User: What is the target, and where does the binder sit?

Advisor: It is an iron-sulfur cluster biosynthesis family protein from Bacillaceae. The binder, a nanobody, sits on a site made mostly of loops, with some strand residues and a little helix. Every structure and outcome here reflects how a prediction model sees the interface, and none is a laboratory measurement.

User: The target sequence is: MEFIITESAEEQLKKLNIVPLCLRIDIQPVGTCSAVVDIDLTLDERQHDDVIFEKNGLTILANSFARDYLGSKVKLDHVAAFRLTTPNETLAYGLSVKRK
The starting nanobody is: QVQLVESGGGLVQAGGSLRLSCAASGFTSDNAYLRWYRQAPGKEREWVAAISYKGGSTYYADSVKGRFTISRDNAKNTVYLQMNSLKPEDTAVYYCNVQEVDDDLDPIDYWGQGTQVTVSA

Structure prediction before any mutation:
């Protein structure tokens, strides 16, 4: 998969002053309907084969379920808050970094 | 109270190796990072490497990947930085640091006094 982070998103992450910064794109099914999910950005530790992006102290994690949901190309952007987009749609918006 | 004491600095020729140690104690959070920073003359302090306290995961600045290795010995509460293939541009004061991040994502840093590393051509 291809993961892109915009300059604006990188700048907002740097304001946290957490180095290294290890963020999970945390995607969980809601209730009994697996087609509806909650998406969060959480501080987490890397697990087996879950790193999707690494750049000078910034690490982005997604497990196999999350990678399948995100698809082949995903972008992390920041306008008023963090958002995750694909070429075809916005997957999540209004995101903030959380503790797990 | 957090206590950090660095040692192992010195003079070494380019291409050589050096191992820094940091005795680190007194931090209370399992979510702490034990880190190395460095500051060269006339430059800002920069992050070099980190190891997470709980999971033992290691992280490196791009400029040192493949040359430096961070590790720790929990029995001695000691963090190490193994520096190989040293270059004159690695010359700096090296600082040990502990960063704790609270539930509100507010980082708290504790710094050692530093140890000088000088790499001659």
């Amino acid at each position: 998969m291809e993961f892109i982070i915009t300059e604006s998103a990188e700048e907002q992450l740097k304001k946290l002053n957490i180095v290294p910064l290890c963020l999970r794109i945390d995607i969980q099914p809601v209730g009994t309907c697996s087609a509806v999910v909650d998406i969060d950005l959480t501080l987490d530790e890397r697990q087996h084969d879950d790193v999707i992006f690494e750049k000078n102290g910034l690490t982005i994690l997604a497990n196999s379920f999350a990678r399948d949901y995100l698809g082949s190309k995903v972008k992390l952007d920041h306008v008023a808050a963090f958002r995750l987009t694909t070429p075809n749609e916005t997957l999540a918006y209004g995101l903030s970094v959380k503790r797990k | 109270q957090v206590q950090l004491v660095e040692s192992g600095g010195g003079l070494v020729q380019a291409g050589g190796s050096l191992r820094l140690s940091c005795a680190a104690s007194g931090f209370t959070s399992d979510n702490a990072y034990l880190r190395w920073y460095r500051q060269a003359p006339g430059k800002e302090r920069e992050w070099v490497a980190a190891i997470s306290y709980k999971g033992g995961s290691t992280y490196y600045a791009d400029s040192v990947k493949g040359r430096f290795t961070i590790s720790r010995d929990n029995a001695k509460n000691t963090v190490y930085l193994q520096m190989n293939s040293l270059k004159p541009e690695d010359t700096a004061v090296y600082y040990c640091n502990v960063q704790e991040v609270d539930d509100d994502l507010d980082p708290i840093d504790y710094w050692g006094q530093g140890t000088q590393v000088t790499v001659s051509a």
How do they meet?

Advisor: Numbering runs sequentially along each chain, without an antibody scheme. The binder's Tyr33, Trp47, Ala50 and Tyr59 gather around target Pro20, while its Ser52 and Ser57 hydrogen-bond to target Glu45. Its CDR3 loop lies against target Asn17, Ile18, Leu43, Val97 and Arg99.

User: What happens with A50E and G55H in CDR2?

Advisor: Computed binding goes down sharply, and the variant has no reliable placement. Binder Ala50 originally rests on target Pro20, while Gly55 only grazes target Glu45. A charged glutamate probably suits the nonpolar proline ring poorly, though the histidine may contribute too. The starting design stays.

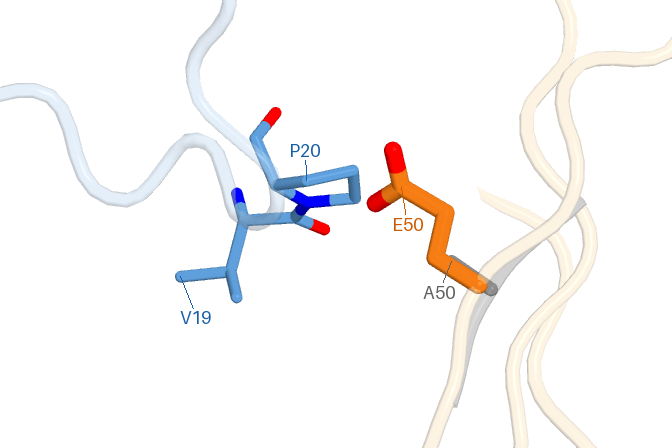
A50E is overlaid on the earlier pose near target Val19 and Pro20, with the old side chain gray, the new one orange and target residues blue. Dashes in these pictures mark polar contacts in a single prediction; some don't hold up in repeat predictions, and the text doesn't count them.

User: What about S52T and G56S in CDR2, with Q99N and P107A in CDR3?

Advisor: This variant ranks worse and is dropped. Binder positions 52 and 57 lose their hydrogen bonds to target Glu45, which the new Ser56 merely brushes. Binder Gln99 bonds to the backbone of target Asn17 and Val19, but asparagine, one carbon shorter, apparently cannot reach. Ala107 also gives up the proline's contact with target Asn17. Any of these losses could matter.

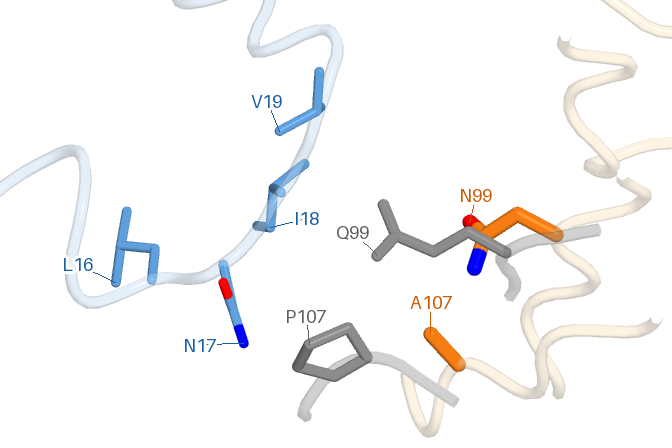
Q99N and P107A appear beside target Leu16, Asn17, Ile18 and Val19.

User: And K54R and G55L in CDR2, with D103E and I108T in CDR3?

Advisor: They are predicted to stabilize the complex, giving the best design so far. Binder Arg54 forms a salt bridge with target Glu45, where lysine has no lasting contact, and Leu55 rests against that same glutamate. Binder position 103 still only skims target Arg99, and 108 has no stable partner. The CDR2 pair is the likelier cause, but all four swaps carry forward together.

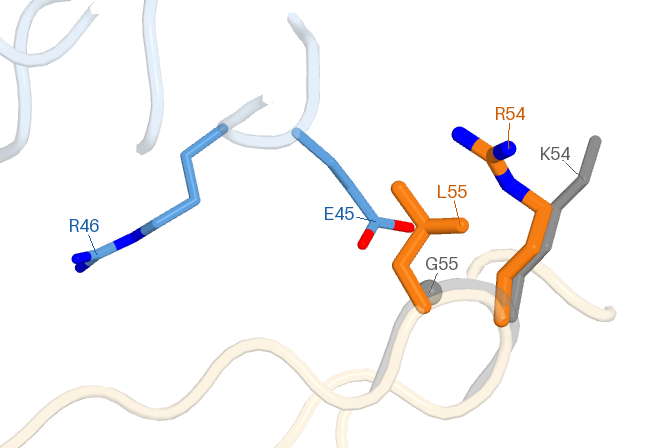
G55L and K54R are shown with target Glu45 and Arg46.

User: From there, how do S52L, R54K, S57Y and D102W fare?

Advisor: They make a poorer predicted binder and are not kept. Binder Tyr57 gains packing and a backbone hydrogen bond at target Arg46, but target Glu45 loses its bond from Ser52 and its salt bridge from Arg54. In CDR3, position 102 loses a backbone hydrogen bond to target Arg99, and Leu105 stops resting on it. The losses seem to outweigh the tyrosine's new contacts.

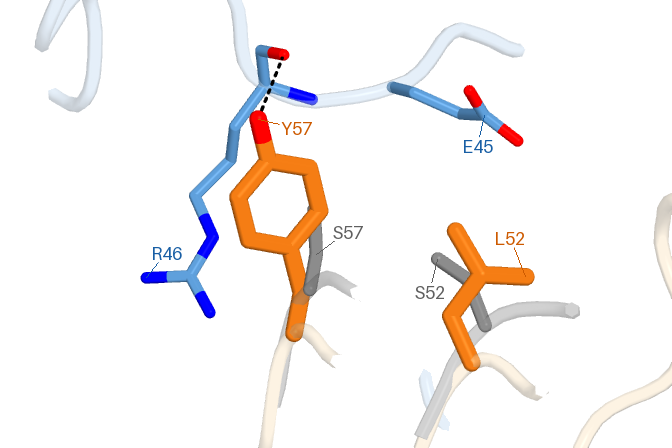
S57Y and S52L are drawn near target Glu45 and Arg46.

User: What does Y59I do alone?

Advisor: It brings a large predicted loss, with no dependable pose. Binder Tyr59, in CDR2, spans target Pro20, Cys22 and Arg46. A short, branched isoleucine probably cannot cover the same surface as the broad ring, so tyrosine stays.

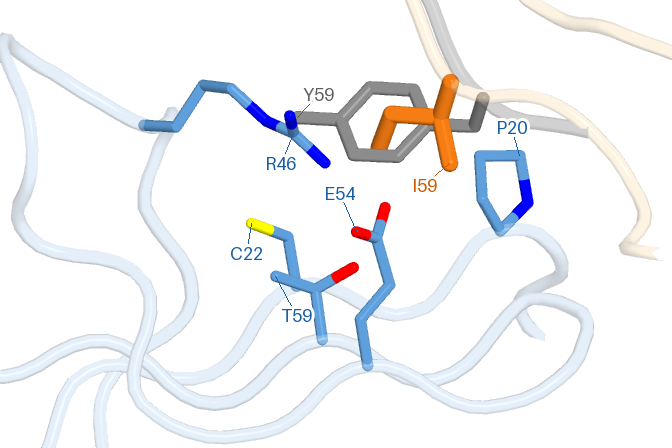
Y59I is shown among target Pro20, Cys22, Arg46, Glu54 and Thr59.

User: How about Y33R, R54P, T58M and Q99R, across all three CDRs?

Advisor: The variant ranks far worse, cannot be placed with confidence, and is discarded. In the best design so far, these binder positions supply packing on target Pro20, the salt bridge to target Glu45, and hydrogen bonds to target Arg46, Asn17 and Val19. Proline cannot form that bridge, and the arginines may fit poorly, but no single swap can be blamed.

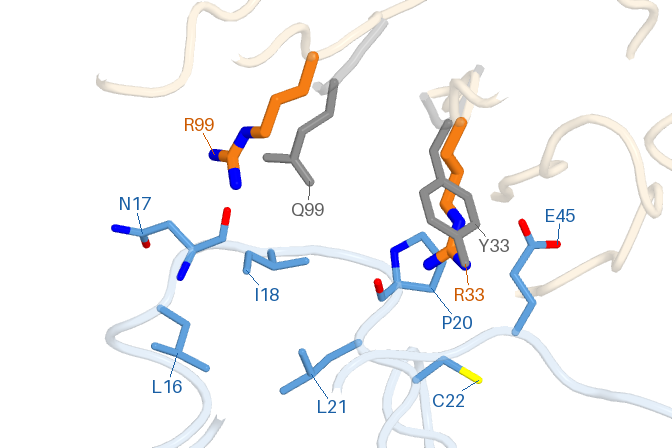
Y33R and Q99R are overlaid on the earlier pose near target Asn17, Ile18, Pro20 and Glu45.

User: What comes of Y33M in CDR1 with D104Y in CDR3?

Advisor: Computed binding goes up, and both swaps join the best design so far. Binder Met33 lies on target Pro20 as tyrosine does, while position 104 has no consistent contact either way. Flexible, nonpolar methionine may fit the proline better, though the contacts do not settle which swap helps.

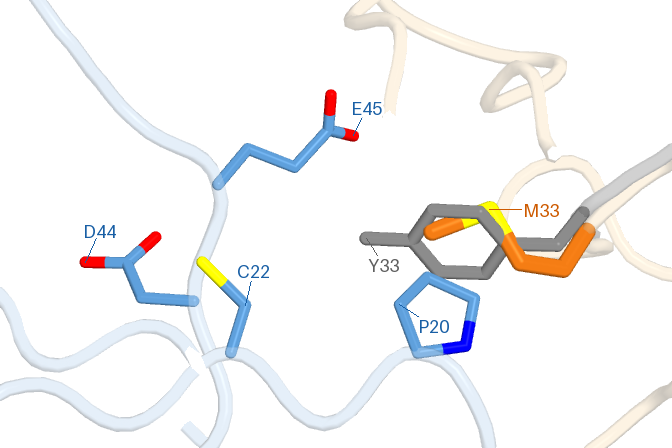
Y33M appears with target Pro20, Cys22, Asp44 and Glu45.

User: And L55R in CDR2?

Advisor: The ranking is about the same, so leucine stays. Both side chains lean on target Glu45, and arginine forms no salt bridge despite its complementary charge.

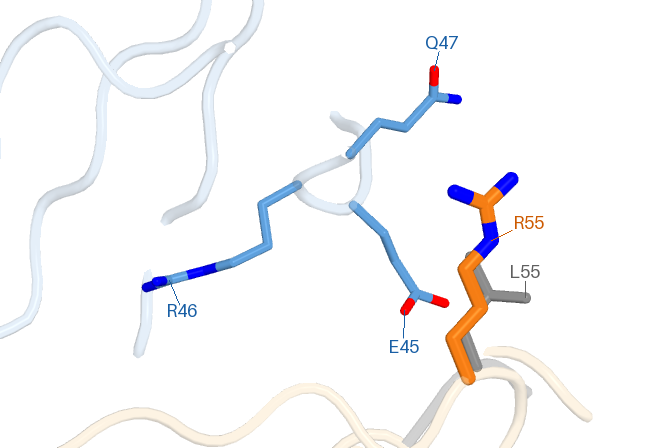
L55R is drawn beside target Glu45, Arg46 and Gln47.

User: What about S52L with E103L?

Advisor: The pair is predicted to destabilize the complex greatly and is left behind. Leucine cannot replace binder Ser52's hydrogen bond to target Glu45, while position 103 still only grazes target Arg99. The binder also loses hydrogen bonds from Ser57, Gln99 and Val101 to target Glu45, Val19 and Arg99, respectively. This suggests that the small serine helps seat the wider interface, although it is not changed alone.

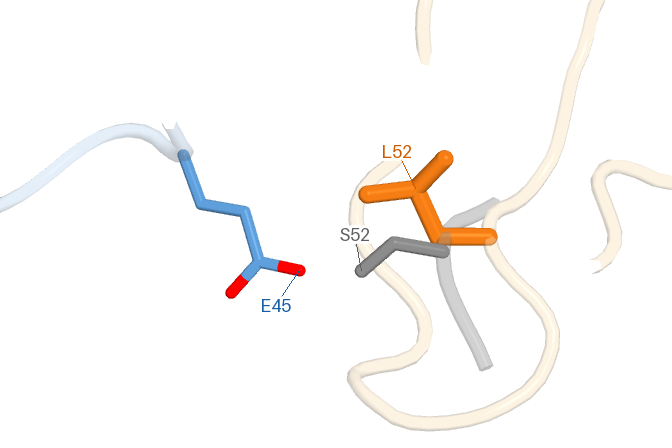
S52L is shown next to target Glu45.

User: How does R35S in CDR1 fare?

Advisor: It yields a better predicted binder and becomes the best design so far. Binder Arg35 hydrogen-bonds to the backbone of target Val19, whereas serine only brushes Val19 and Pro20. Losing a bond does not explain a gain. Perhaps accommodating a long, charged side chain beside this nonpolar patch costs more than the bond returns.

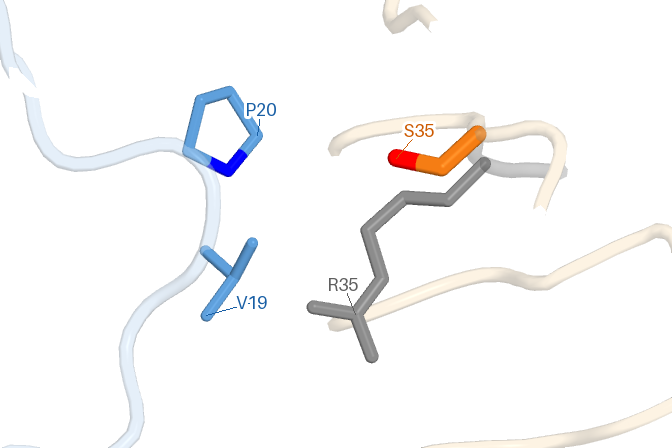
R35S appears beside target Val19 and Pro20.

User: What happens with A50F, S52K, R54K and S57W, all in CDR2?

Advisor: Computed binding goes down steeply, no trustworthy pose emerges, and none is kept. The swaps replace binder Ala50, on target Pro20, and all three side chains that bond to target Glu45. Putting bulky residues at three small positions plausibly crowds the interface.

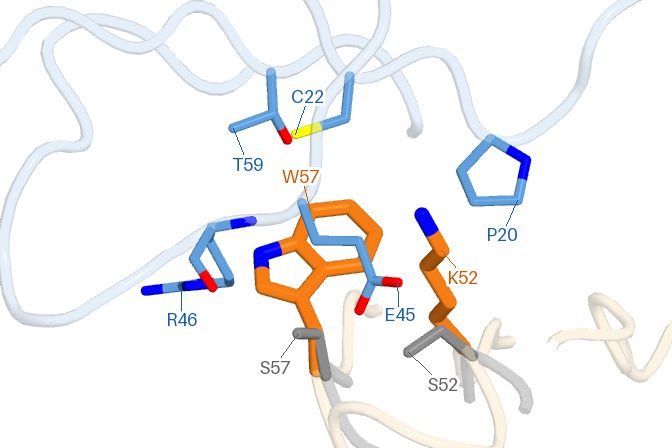
S57W and S52K are overlaid on the earlier pose near target Pro20, Cys22, Glu45 and Arg46.

User: And D30I in CDR1?

Advisor: Computed binding is essentially unchanged. Neither residue holds a contact with the target, and binder Asp30 stays.

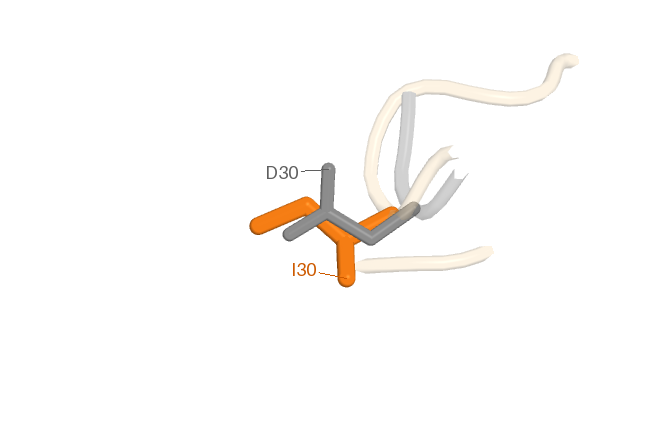
D30I is shown with no target residue close enough to draw.

User: What if D30I comes with V101I in CDR3?

Advisor: That variant ranks about level, and neither swap is adopted. Binder position 30 remains unengaged. Ile101, like valine, rests on target Ile18 and bonds through its backbone to target Arg99, so the extra carbon appears to add little.

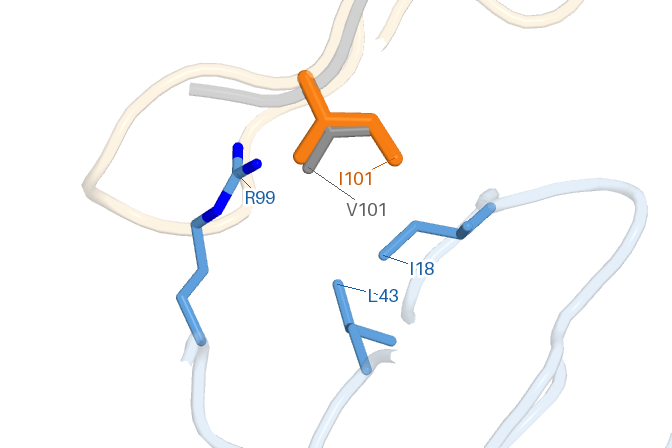
V101I is drawn with target Ile18, Leu43 and Arg99.

User: What does Y53Q do?

Advisor: It brings no clear predicted gain or loss, so tyrosine remains. Although its CDR2 neighbors engage target Glu45, binder position 53 has no persistent target contact with either side chain.

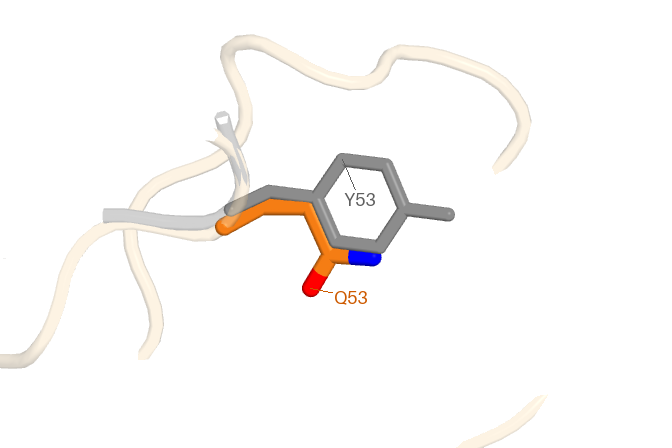
Y53Q appears with no target residue near enough to draw.

User: How about L55Y?

Advisor: The ranking hardly moves, and leucine is retained. Binder Tyr55 keeps the packing against target Glu45, but Arg54's salt bridge disappears. Either the ring compensates or that bridge matters less than it might seem.

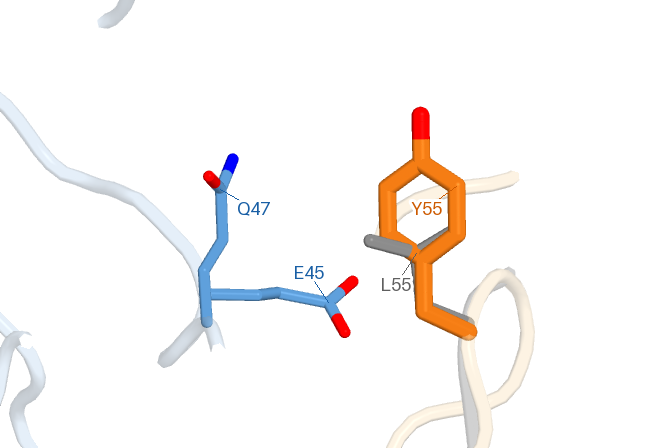
L55Y is shown near target Glu45 and Gln47.

User: And Y59L?

Advisor: This is a much poorer predicted binder, so tyrosine stays. Leucine still reaches target Pro20 but loses the packing on Cys22 and Arg46 and the hydrogen bond to Arg46's backbone. The binder's framework Asp62 also loses its bond to the backbone of target Asn56. Together with Y59I, this suggests that nonpolar character cannot substitute for tyrosine's reach, ring and hydroxyl.

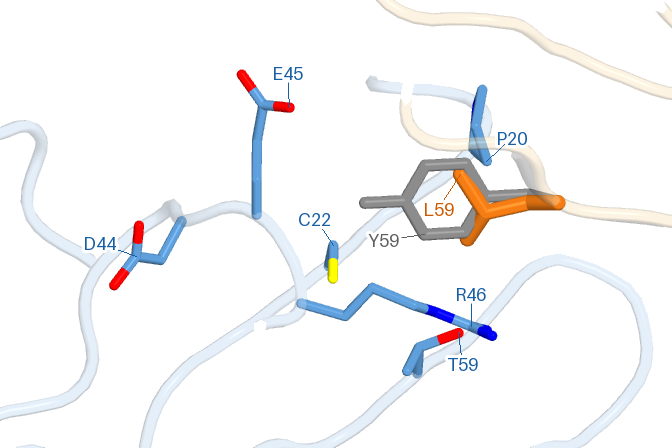
Y59L appears among target Pro20, Cys22, Glu45 and Arg46.

User: Which design is best overall?

Advisor: The one carrying Y33M, R35S, K54R, G55L, D103E, D104Y and I108T, which ranks far better than the start and has a confidently predicted interface.
Its sequence is: QVQLVESGGGLVQAGGSLRLSCAASGFTSDNAMLSWYRQAPGKEREWVAAISYRLGSTYYADSVKGRFTISRDNAKNTVYLQMNSLKPEDTAVYYCNVQEVDEYLDPTDYWGQGTQVTVSA

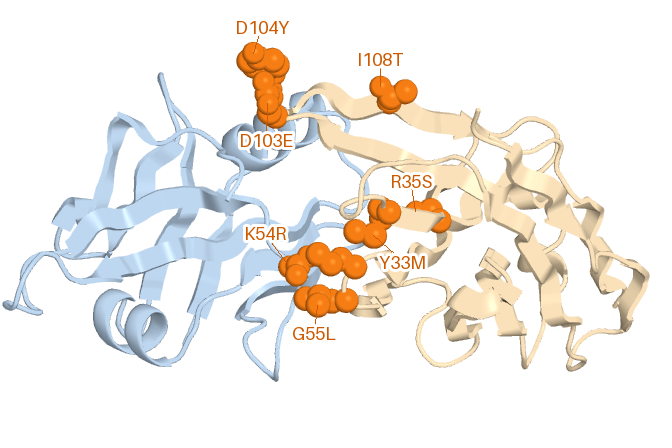
The whole final complex shows the target in pale blue and the binder in pale orange, with side chains that differ from the start as orange spheres.

User: What does this target want from a binder?

Advisor: The predictions favor nonpolar packing around target Pro20, supplied by binder Met33, Trp47, a small Ala50 and Tyr59. Single swaps give the clearest support to tyrosine at 59 and to serine over arginine at 35. At target Glu45, the favored arrangement has small hydrogen-bond donors, binder Ser52 and Ser57, with Arg54 alongside and a packing residue at 55, where leucine, arginine and tyrosine fare alike.

In CDR3, the best design uses Gln99 to reach the target backbone, and nonpolar Val101 and Leu105 to cover target Ile18, Leu43 and Val97. Its framework Asp62 and Lys65 meet target Asn56 and Glu54, though no variant tests them.

The predictions disfavor leucine or isoleucine at binder position 59. Less certainly, because the swaps come in groups, they also disfavor charge or bulk at 50, larger residues at 52, and replacing Gln99. The swaps at binder positions 30 and 53, which lack lasting target contacts, make little computed difference.